Designing an antibody Fv against the PH domain of human pleckstrin homology domain-containing family A member 1

Target sequence: AVIKAGYCVKQGAVMKNWKRRYFQLDENTIGYFKSELEKEPLRVIPLKEVHKVQECKQSDIMMRDNLFEIVTTSRTFYVQADSPEEMHSWIKAVSGAIV

Starting Fv, numbered sequentially along each of VH and VL: VH: QVQLQESGAELVRPGASVKLSCKASGYTFTIYFMNWVKQRPGQGLEWIGNIYPSKNFINYNQKFKDKATLTVDKSSNTAYIQLSSPTSEDSAVYYCTRYSSKERYWGQGTTLTVSA VL: DIQLTQSPALMSASPGEKVTMTCSASSSVEYMYWYQQKPRSSPKPWIYLTSNLASGVPARFSGSGSGTSYSLTISSMEAEDAATYYCQQSDIDSWTFGGGTKLELK

Computed backbone of the complex, before any changes:
Amino acid sequence: AVIKAGYCVKQGAVMKNWKRRYFQLDENTIGYFKSELEKEPLRVIPLKEVHKVQECKQSDIMMRDNLFEIVTTSRTFYVQADSPEEMHSWIKAVSGAIV
Amino acid sequence: QVQLQESGAELVRPGASVKLSCKASGYTFTIYFMNWVKQRPGQGLEWIGNIYPSKNFINYNQKFKDKATLTVDKSSNTAYIQLSSPTSEDSAVYYCTRYSSKERYWGQGTTLTVSA
Amino acid sequence: DIQLTQSPALMSASPGEKVTMTCSASSSVEYMYWYQQKPRSSPKPWIYLTSNLASGVPARFSGSGSGTSYSLTISSMEAEDAATYYCQQSDIDSWTFGGGTKLELK
């Protein structure tokens, strides 16, 4: 059952470029797709591999508003929401699902 | 309590497909990636790929994409690796390993010998 | 693909010596993992998230590094530390192991 879904802009791992992705959270995973219409995810991140989700400390340096981090065992994902309200909504949803 | 029990040693002839298993217990099998790792005698570790059972989401190392097929049986909490057309280069110990933010568990390894 | 190069491939140390081995990545990674492996045994998790010791690992071990350069250090070698050590980067989509550093008791 999907807890939260929607488009965000995330920083790419290699080129550090920003790409629009359709994010989807359920009780066990957070993942993202190239678009809402795609059946196969680009990435599946088990919540058991997530340490924390928080506002990005580097948002001023990155010159991007509404930026949050998903800190995992492999890397930190930097994700931009559409608004401050939406950013906090994502942080709350993912943090609640981690427990 | 987490245990990954791998199948016993195998001796196969070249070309005869082989399927190795890893039975998991002590945790919720369906919500962790299961990884497979190859180690040839006297050599280092090579990651083959992983599978997330509840979504049947699979990642392969490009080197093994045409060699290995990863599957699961969720009802028996068992992960499988099938090796197509084995050659002597496939003779190795195969480990399954479960990964989480704090803990990593390894099976005891299955020795596969592909006879000449 | 991220290549991990461990140095040295083989080294020796006497009891009490400080040991340092390195792991270089072909491109930047955020975290490094280390495993200890003894003959006829599966690899044992040793260091996770670059610097955290796995359960049961003696305090004489430490890990450090960032970017493309990481290291494992033993402050004072003990006989039981003789083993092969592997570094590993883990992405959800891809793992890479280093070739290993074999540490022998001198």
């Amino acid at each position: 059952a999907v807890i939260k879904a929607g488009y965000c802009v995330k920083q790419g791992a290699v080129m550090k470029n920003w790409k629009r992705r359709y994010f989807q959270l359920d009780e066990n995973t957070i993942g993202y797709f190239k678009s809402e219409l795609e059946k196969e995810p680009l990435r599946v991140i088990p919540l058991k591999e997530v340490h924390k989700v928080q506002e990005c400390k580097q948002s001023d340096i990155m010159m991007r508003d509404n930026l949050f981090e998903i800190v995992t065992t492999s890397r930190t994902f930097y994700v931009q929401a559409d608004s401050p309200e939406e950013m906090h909504s994502w942080i709350k949803a993912v943090s609640g699902a981690i427990v | 309590q987490v245990q990954l029990q791998e199948s016993g040693a195998e001796l196969v002839r070249p070309g005869a497909s082989v399927k190795l298993s890893c039975k998991a217990s002590g945790y919720t099998f369906t919500i962790y990636f299961m990884n497979w790792v190859k180690q040839r005698p006297g050599q280092g570790l090579e990651w083959i790929g992983n599978i997330y059972p509840s979504k049947n989401f699979i990642n392969y190392n490009q080197k093994f994409k045409d060699k290995a097929t990863l599957t699961v049986d969720k009802s028996s909490n068992t992960a499988y690796i099938q090796l197509s057309s084995p050659t002597s280069e496939d003779s190795a110990v195969y480990y399954c390993t479960r990964y989480s933010s704090k803990e990593r568990y390894w099976g005891q390894g299955t020795t596969l010998t592909v006879s000449a | 693909d991220i290549q991990l190069t461990q140095s040295p491939a083989l080294m020796s140390a006497s009891p009490g010596e400080k040991v340092t081995m390195t792991c270089s990545a072909s491109s930047s990674v955020e975290y490094m993992y280390w495993y200890q492996q003894k003959p006829r045994s599966s690899p044992k998790p040793w260091i996770y998230l670059t610097s955290n010791l796995a359960s049961g690992v003696p305090a004489r071990f430490s890990g450090s590094g960032s970017g493309t350069s990481y290291s494992l250090t033993i402050s004072s070698m003990e006989a039981e530390d003789a083993a092969t050590y592997y570094c590993q980067q883990s992405d959800i989509d891809s793992w890479t192991f280093g070739g290993g550093t074999k540490l022998e008791l001198k």

The structures and binding effects described here, however plausible, are computed predictions and have not been measured.

Round 1. VH Ser100Arg/VL Glu30Asp replaces a CDR-H3 serine that grazes target Glu49 and Thr73, and a CDR-L1 glutamate that meets target Arg75 and hydrogen-bonds to Thr76. Summary for this pair: a large predicted setback. No reliable complex emerges. Arginine may be too bulky, or aspartate too short, but the effects cannot be separated. Both edits are dropped.

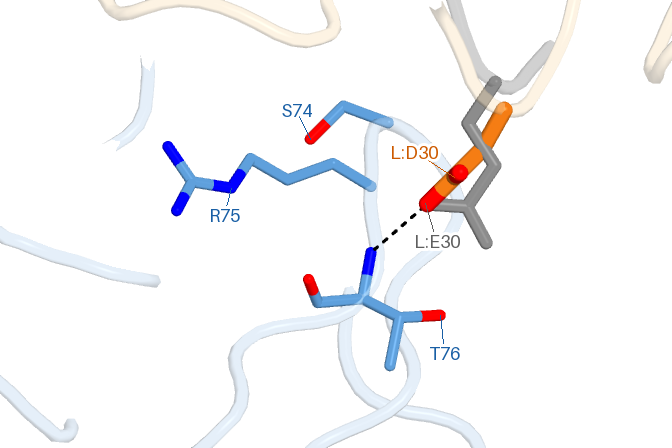
VL Glu30Asp near target Ser74, Arg75 and Thr76, with the old side chain gray, the new one orange and the target blue. Throughout, dashed lines are the polar contacts of just the one model drawn; some don't hold up in repeat predictions, and the text doesn't count them.

Round 2. VH Phe57Leu/Ser100Tyr changes the same serine and a CDR-H2 ring lying along target Pro41, Leu42, Arg43 and Val44. If these edits are introduced, the predicted verdict for binding is severe impairment. The binding mode is again uncertain. Lost aromatic surface or crowding at VH 100 could be responsible, and neither edit is kept.

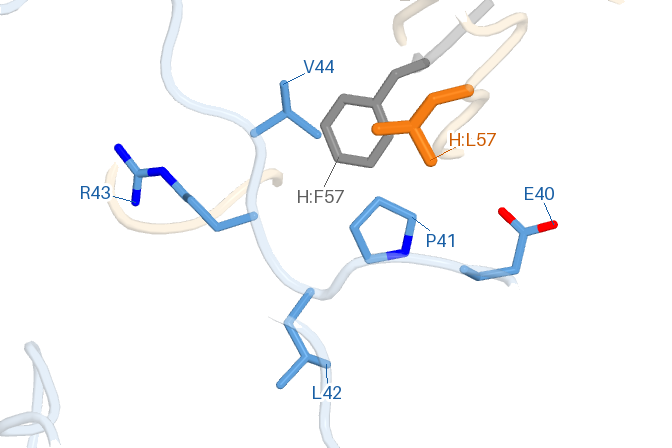
VH Phe57Leu beside target residues Glu40 to Val44.

Round 3. VH Tyr52Thr removes a CDR-H2 ring resting against target Thr29, Val44 and Pro46. Predicted affinity, with the parent sequence as reference, decreases sharply. The variant cannot be placed with confidence; threonine is probably too small to cover this largely nonpolar patch. Tyrosine stays.

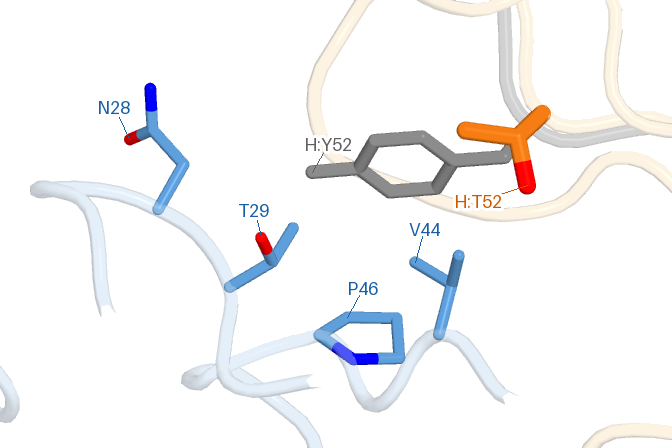
VH Tyr52Thr, laid onto the earlier pose, with target Asn28, Thr29, Val44 and Pro46.

Round 4. VH Tyr99Asn replaces a CDR-H3 ring that contacts target Glu49 and Thr73. Summary for this edit: a predicted improvement. Asparagine only brushes Glu49, while VL Ile92 gains contact with target Thr72. Removing bulk may let neighboring loops settle better against this polar surface. The edit joins the parent sequence.

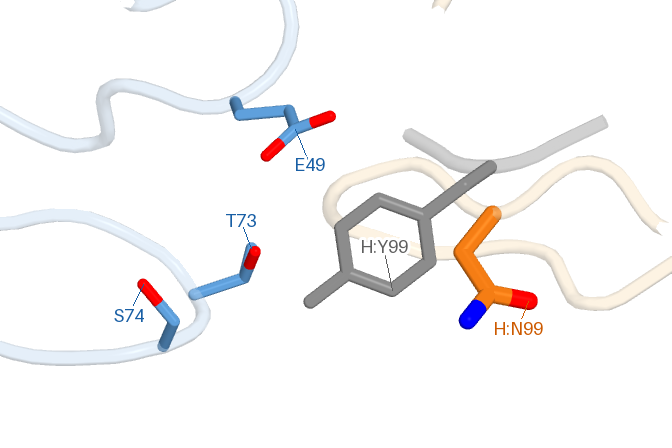
VH Tyr99Asn near target Glu49, Thr73 and Ser74.

Round 5. VH Ser101Leu enlarges a CDR-H3 residue in marginal contact with target Lys48, His51 and Thr73. If it is introduced, binding is expected to stay about the same. Leucine lies against His51 and Thr73, its backbone bonds to that of Lys48, and VL Ser90 gains a hydrogen bond to target Ser74. The added contacts do not explain the flat result, and serine is retained.

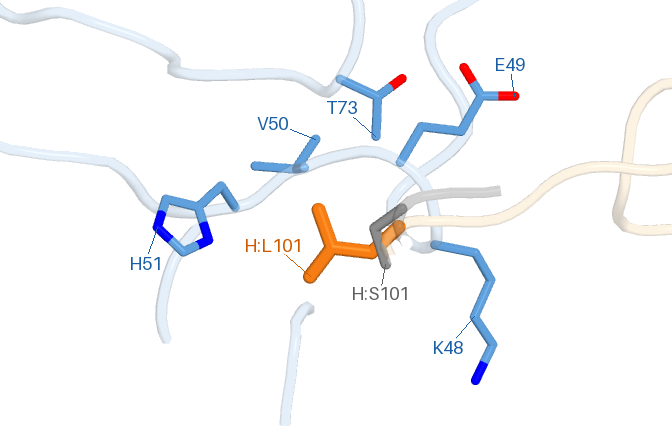
VH Ser101Leu with target Lys48 to His51 and Thr73.

Round 6. VH Phe57Leu/VL Tyr31Arg changes two rings, the first against target Pro41, Arg43 and Val44, the second against target Thr73 and Ser74. Modelled affinity is roughly maintained. Leucine keeps only Val44, whereas arginine extends to Arg75 and hydrogen-bonds to Thr76 and the Thr72 backbone. Elsewhere, VL Glu30 loses a bond to target Thr76, and VL Asp93 its salt bridge to target Arg43. Gains and losses may cancel; the pair is not adopted.

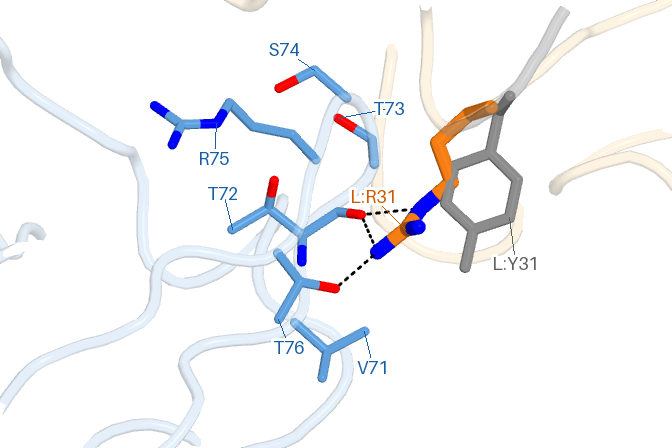
VL Tyr31Arg along target residues Val71 to Thr76.

Round 7. VH Phe57Leu now comes alone, replacing the ring over target Pro41, Arg43 and Val44. Summary for this edit: a large setback in predicted binding. Leucine again reaches only Val44, and VL Ile92 loses target Ile45 and Thr72. A flat ring seems to span this stretch better than a branched chain, suggesting that VL Arg31 compensated in round 6. Phenylalanine stays.

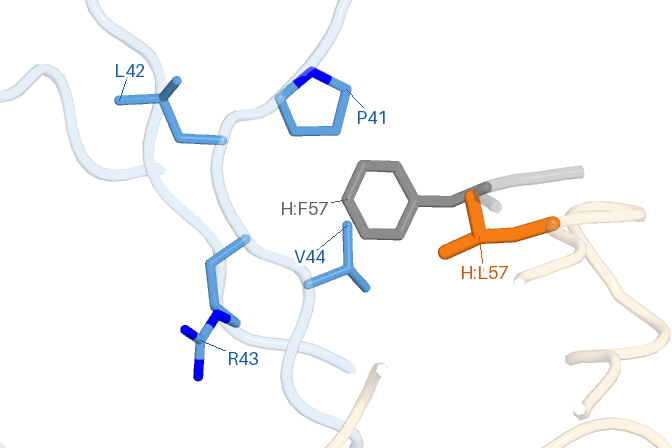
VH Phe57Leu beside target Pro41, Leu42, Arg43 and Val44.

Round 8. VL Glu30Asn/Tyr31Phe alters neighbors in CDR-L1: the glutamate touches target Arg75 and bonds to Thr76, and the tyrosine touches target Thr73 and Ser74. If both are introduced, the predicted verdict is improvement. Asparagine hydrogen-bonds to Thr76 and to the backbone of Thr72, Ser74 and Arg75. Phenylalanine meets His51 and Thr73, bonding backbone to backbone with the latter. VL Gln89 and Ser90 add bonds to the same target loop, although VL Asp91 loses its salt bridge to target Arg43. A closer fit to the loop's exposed backbone probably explains the gain, which belongs to the pair. Both edits are carried forward.

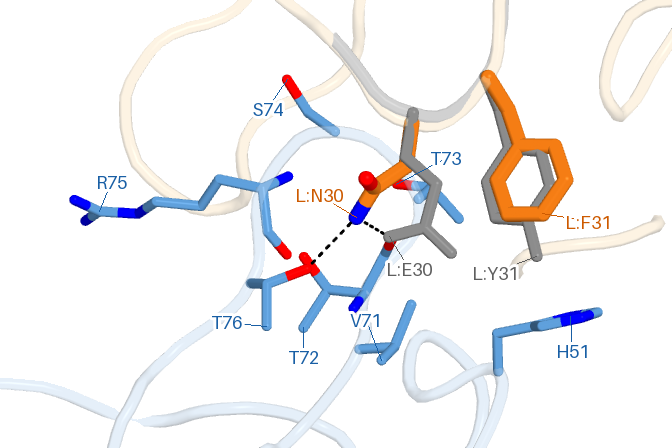
VL Glu30Asn/Tyr31Phe with target His51 and Val71 to Thr76, the old binder laid onto the new pose.

Round 9. VH Tyr52Trp/VL Asn30Thr changes the ring on target Thr29, Val44 and Pro46, and the asparagine bonded along target Thr72 to Thr76. Computed affinity relative to the parent sequence falls steeply. Tryptophan keeps tyrosine's partners, but VH Lys55 loses contact with target Thr29 and Val44, and VH Phe57 with target Arg43. Threonine retains bonds to Ser74 and Thr76 while losing those to Thr72 and Arg75. Either crowding in CDR-H2 or the thinner bond network could be the cause. Both edits are discarded.

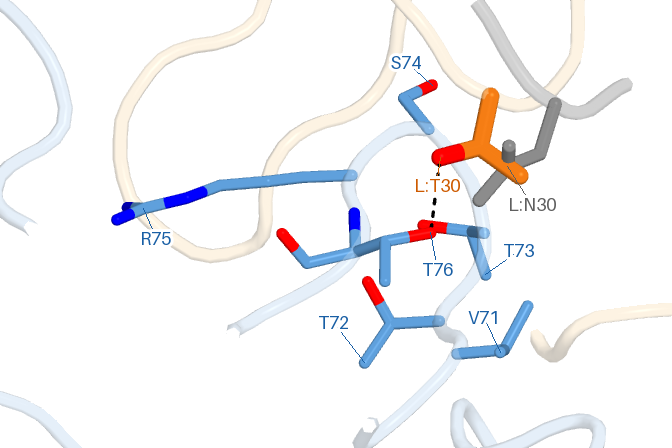
VL Asn30Thr along target residues Val71 to Thr76.

Round 10. VH Tyr32Glu replaces the CDR-H1 ring that leans on target Lys48. Summary for this edit: a neutral change in predicted binding. Glutamate forms a salt bridge with the lysine, but VH Ser101 trades its backbone bond to target Lys48 for one to Glu49, and VL Tyr33 and Ser90 lose interactions with target Thr73. The charge pair may merely offset these losses and the cost of shedding water. The parent sequence stands.

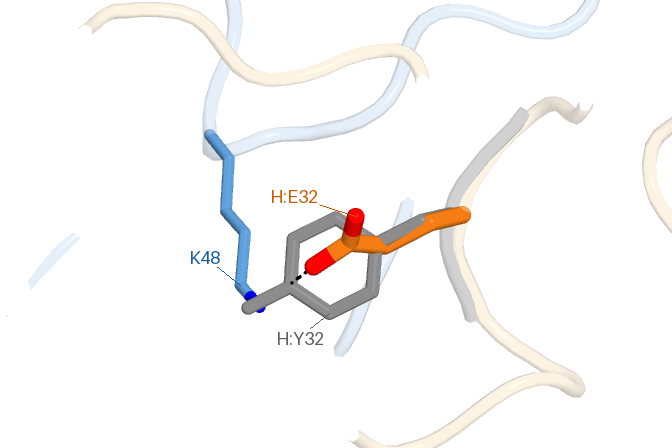
VH Tyr32Glu beside target Lys48.

Round 11. VH Tyr32Trp/Asn99Ser changes that same ring at target Lys48 and the asparagine skimming target Glu49. If these edits are introduced, the expected verdict is impairment. Both new residues keep the old partners, yet VL Ser90 loses a hydrogen bond to target Thr73, and VL Asp91 its salt bridge to target Arg75. A shift passed on to VL is possible, though neither edit can be singled out. Neither is kept.

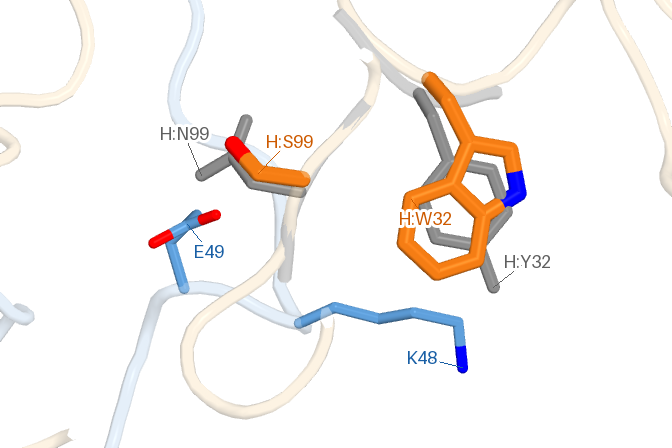
VH Tyr32Trp/Asn99Ser with target Lys48 and Glu49.

Round 12. VH Tyr32Asp/VL Phe31Leu replaces the ring at target Lys48 and the ring against target His51 and Thr73. Predicted affinity decreases. Aspartate pairs with Lys48 and leucine keeps phenylalanine's partners, but VH Arg98 now lies near the like-charged target Lys48. Hydrogen bonds from VH Ser101 to target Lys48 and from VL Ser90 to target Thr73 are lost. These costs may outweigh the new salt bridges, including one from VL Asp91 to target Arg43. The pair is dropped.

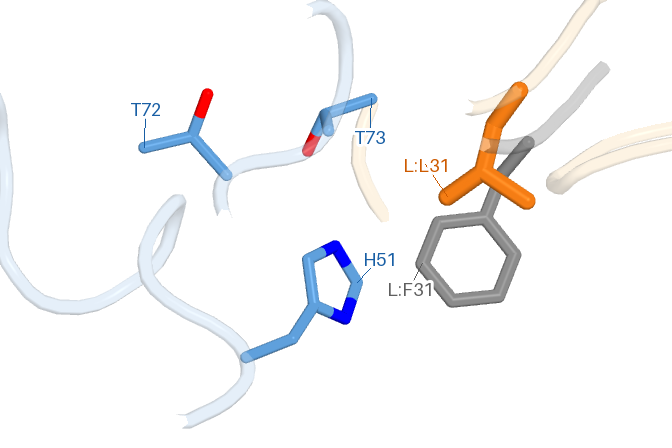
VL Phe31Leu with target His51, Thr72 and Thr73.

Round 13. VL Asp91Arg reverses the charge of a CDR-L3 residue that touches target Ser74 and forms a salt bridge with target Arg75. Summary for this edit: a major predicted setback. The new arginine sits close to target Arg43 and Arg75, and VL Gln89, VL Ser90 and VH Ser101 lose hydrogen bonds to the target. Repulsion in place of attraction is the likely reason. Aspartate stays.

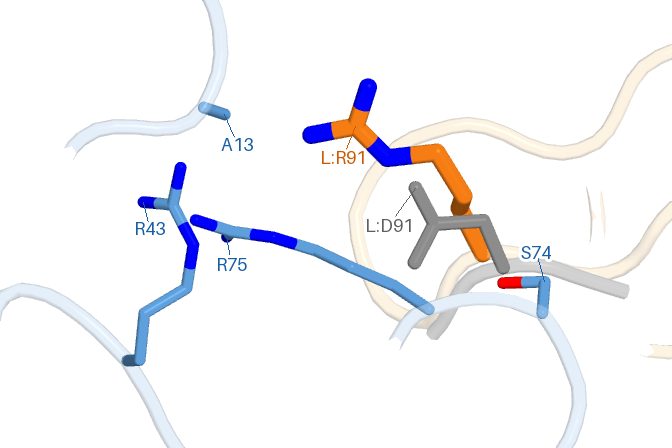
VL Asp91Arg with target Ala13, Arg43, Ser74 and Arg75.

Round 14. VL Asp91Gln puts a neutral amide in place of the same acid at target Ser74 and Arg75. If it is introduced, binding is predicted to weaken. Glutamine touches only Ser74, while VL Asn30 and Asp93 lose packing against target Arg75 and Arg43, respectively. Removing the charge costs less than reversing it, which suggests that this basic patch prefers an acid. The edit is not kept.

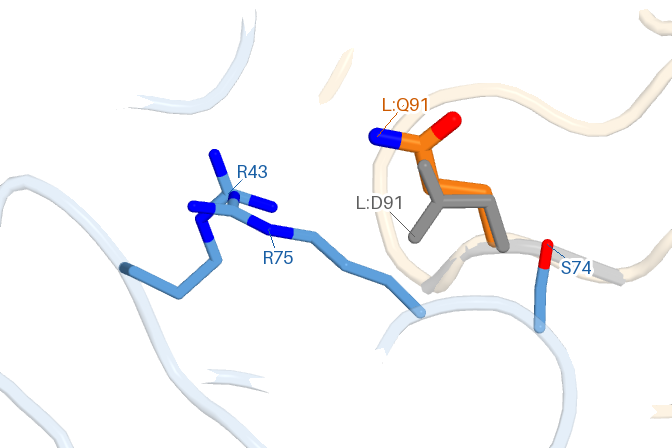
VL Asp91Gln with target Arg43, Ser74 and Arg75.

Round 15. VH Ser101Leu returns in the current parent sequence, where the serine hydrogen-bonds to the backbone of target Lys48. Modelled affinity increases. Leucine preserves the backbone-to-backbone bond and lies against target Glu49, Val50 and His51. VL Val29 now touches target Ser74, and VL Asn30 gains a backbone bond to target Thr73 while losing packing with Arg75. Because this edit was neutral in round 5, the CDR-L1 changes of round 8 may have positioned it better. It is carried forward.

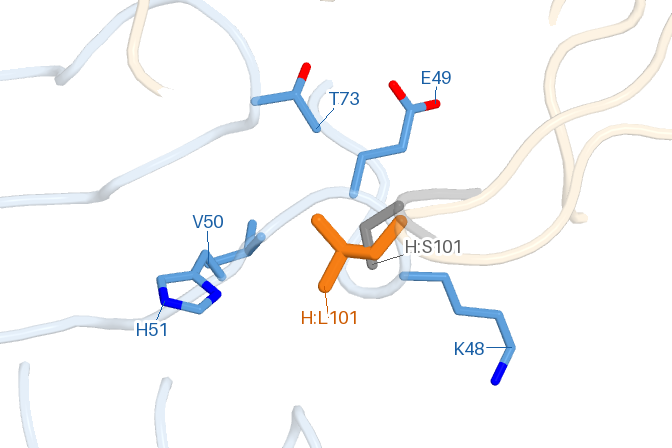
VH Ser101Leu with target Lys48 to His51 and Thr73.

The best design carries VH Tyr99Asn/Ser101Leu and VL Glu30Asn/Tyr31Phe. Its interface is modelled with confidence, and its predicted binding is far better than that of the starting Fv.

Final sequence: VH: QVQLQESGAELVRPGASVKLSCKASGYTFTIYFMNWVKQRPGQGLEWIGNIYPSKNFINYNQKFKDKATLTVDKSSNTAYIQLSSPTSEDSAVYYCTRNSLKERYWGQGTTLTVSA VL: DIQLTQSPALMSASPGEKVTMTCSASSSVNFMYWYQQKPRSSPKPWIYLTSNLASGVPARFSGSGSGTSYSLTISSMEAEDAATYYCQQSDIDSWTFGGGTKLELK

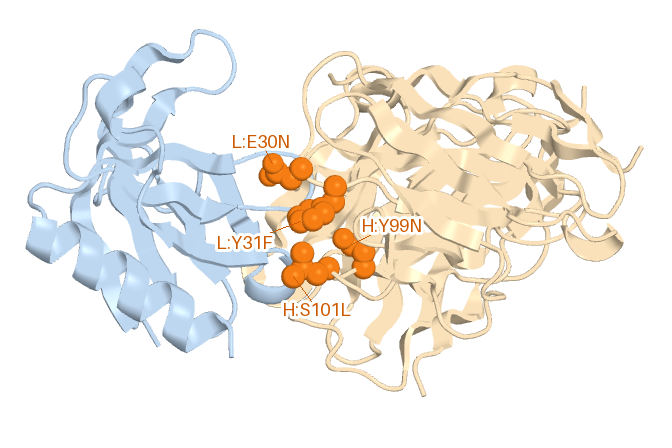
The whole final complex, with the target pale blue, the binder pale orange and side chains that differ from the start as orange spheres.

For this target, the predictions favor aromatic cover from Pro41 to Pro46, supplied by VH Phe33, Tyr52 and Phe57, with VH Lys55 pairing with target Asp26 alongside. Near target Lys48 to His51, they favor the smaller, polar asparagine at VH 99 and, given the edited CDR-L1, leucine at VH 101. Target Thr72 to Thr76 suits backbone hydrogen bonding, provided by VL Asn30 and Phe31 together with support from CDR-L3. Acids at VL 91 and 93 complement target Arg75 and Arg43.

The predictions argue against shrinking VH 52 or 57 and against neutralizing or, especially, reversing the charge at VL 91. Large residues at VH 100 and tryptophan at VH 32 or 52 also warrant caution, although each was tried only alongside another edit. An acid at VH 32 offers no predicted advantage over tyrosine, despite its salt bridge to target Lys48.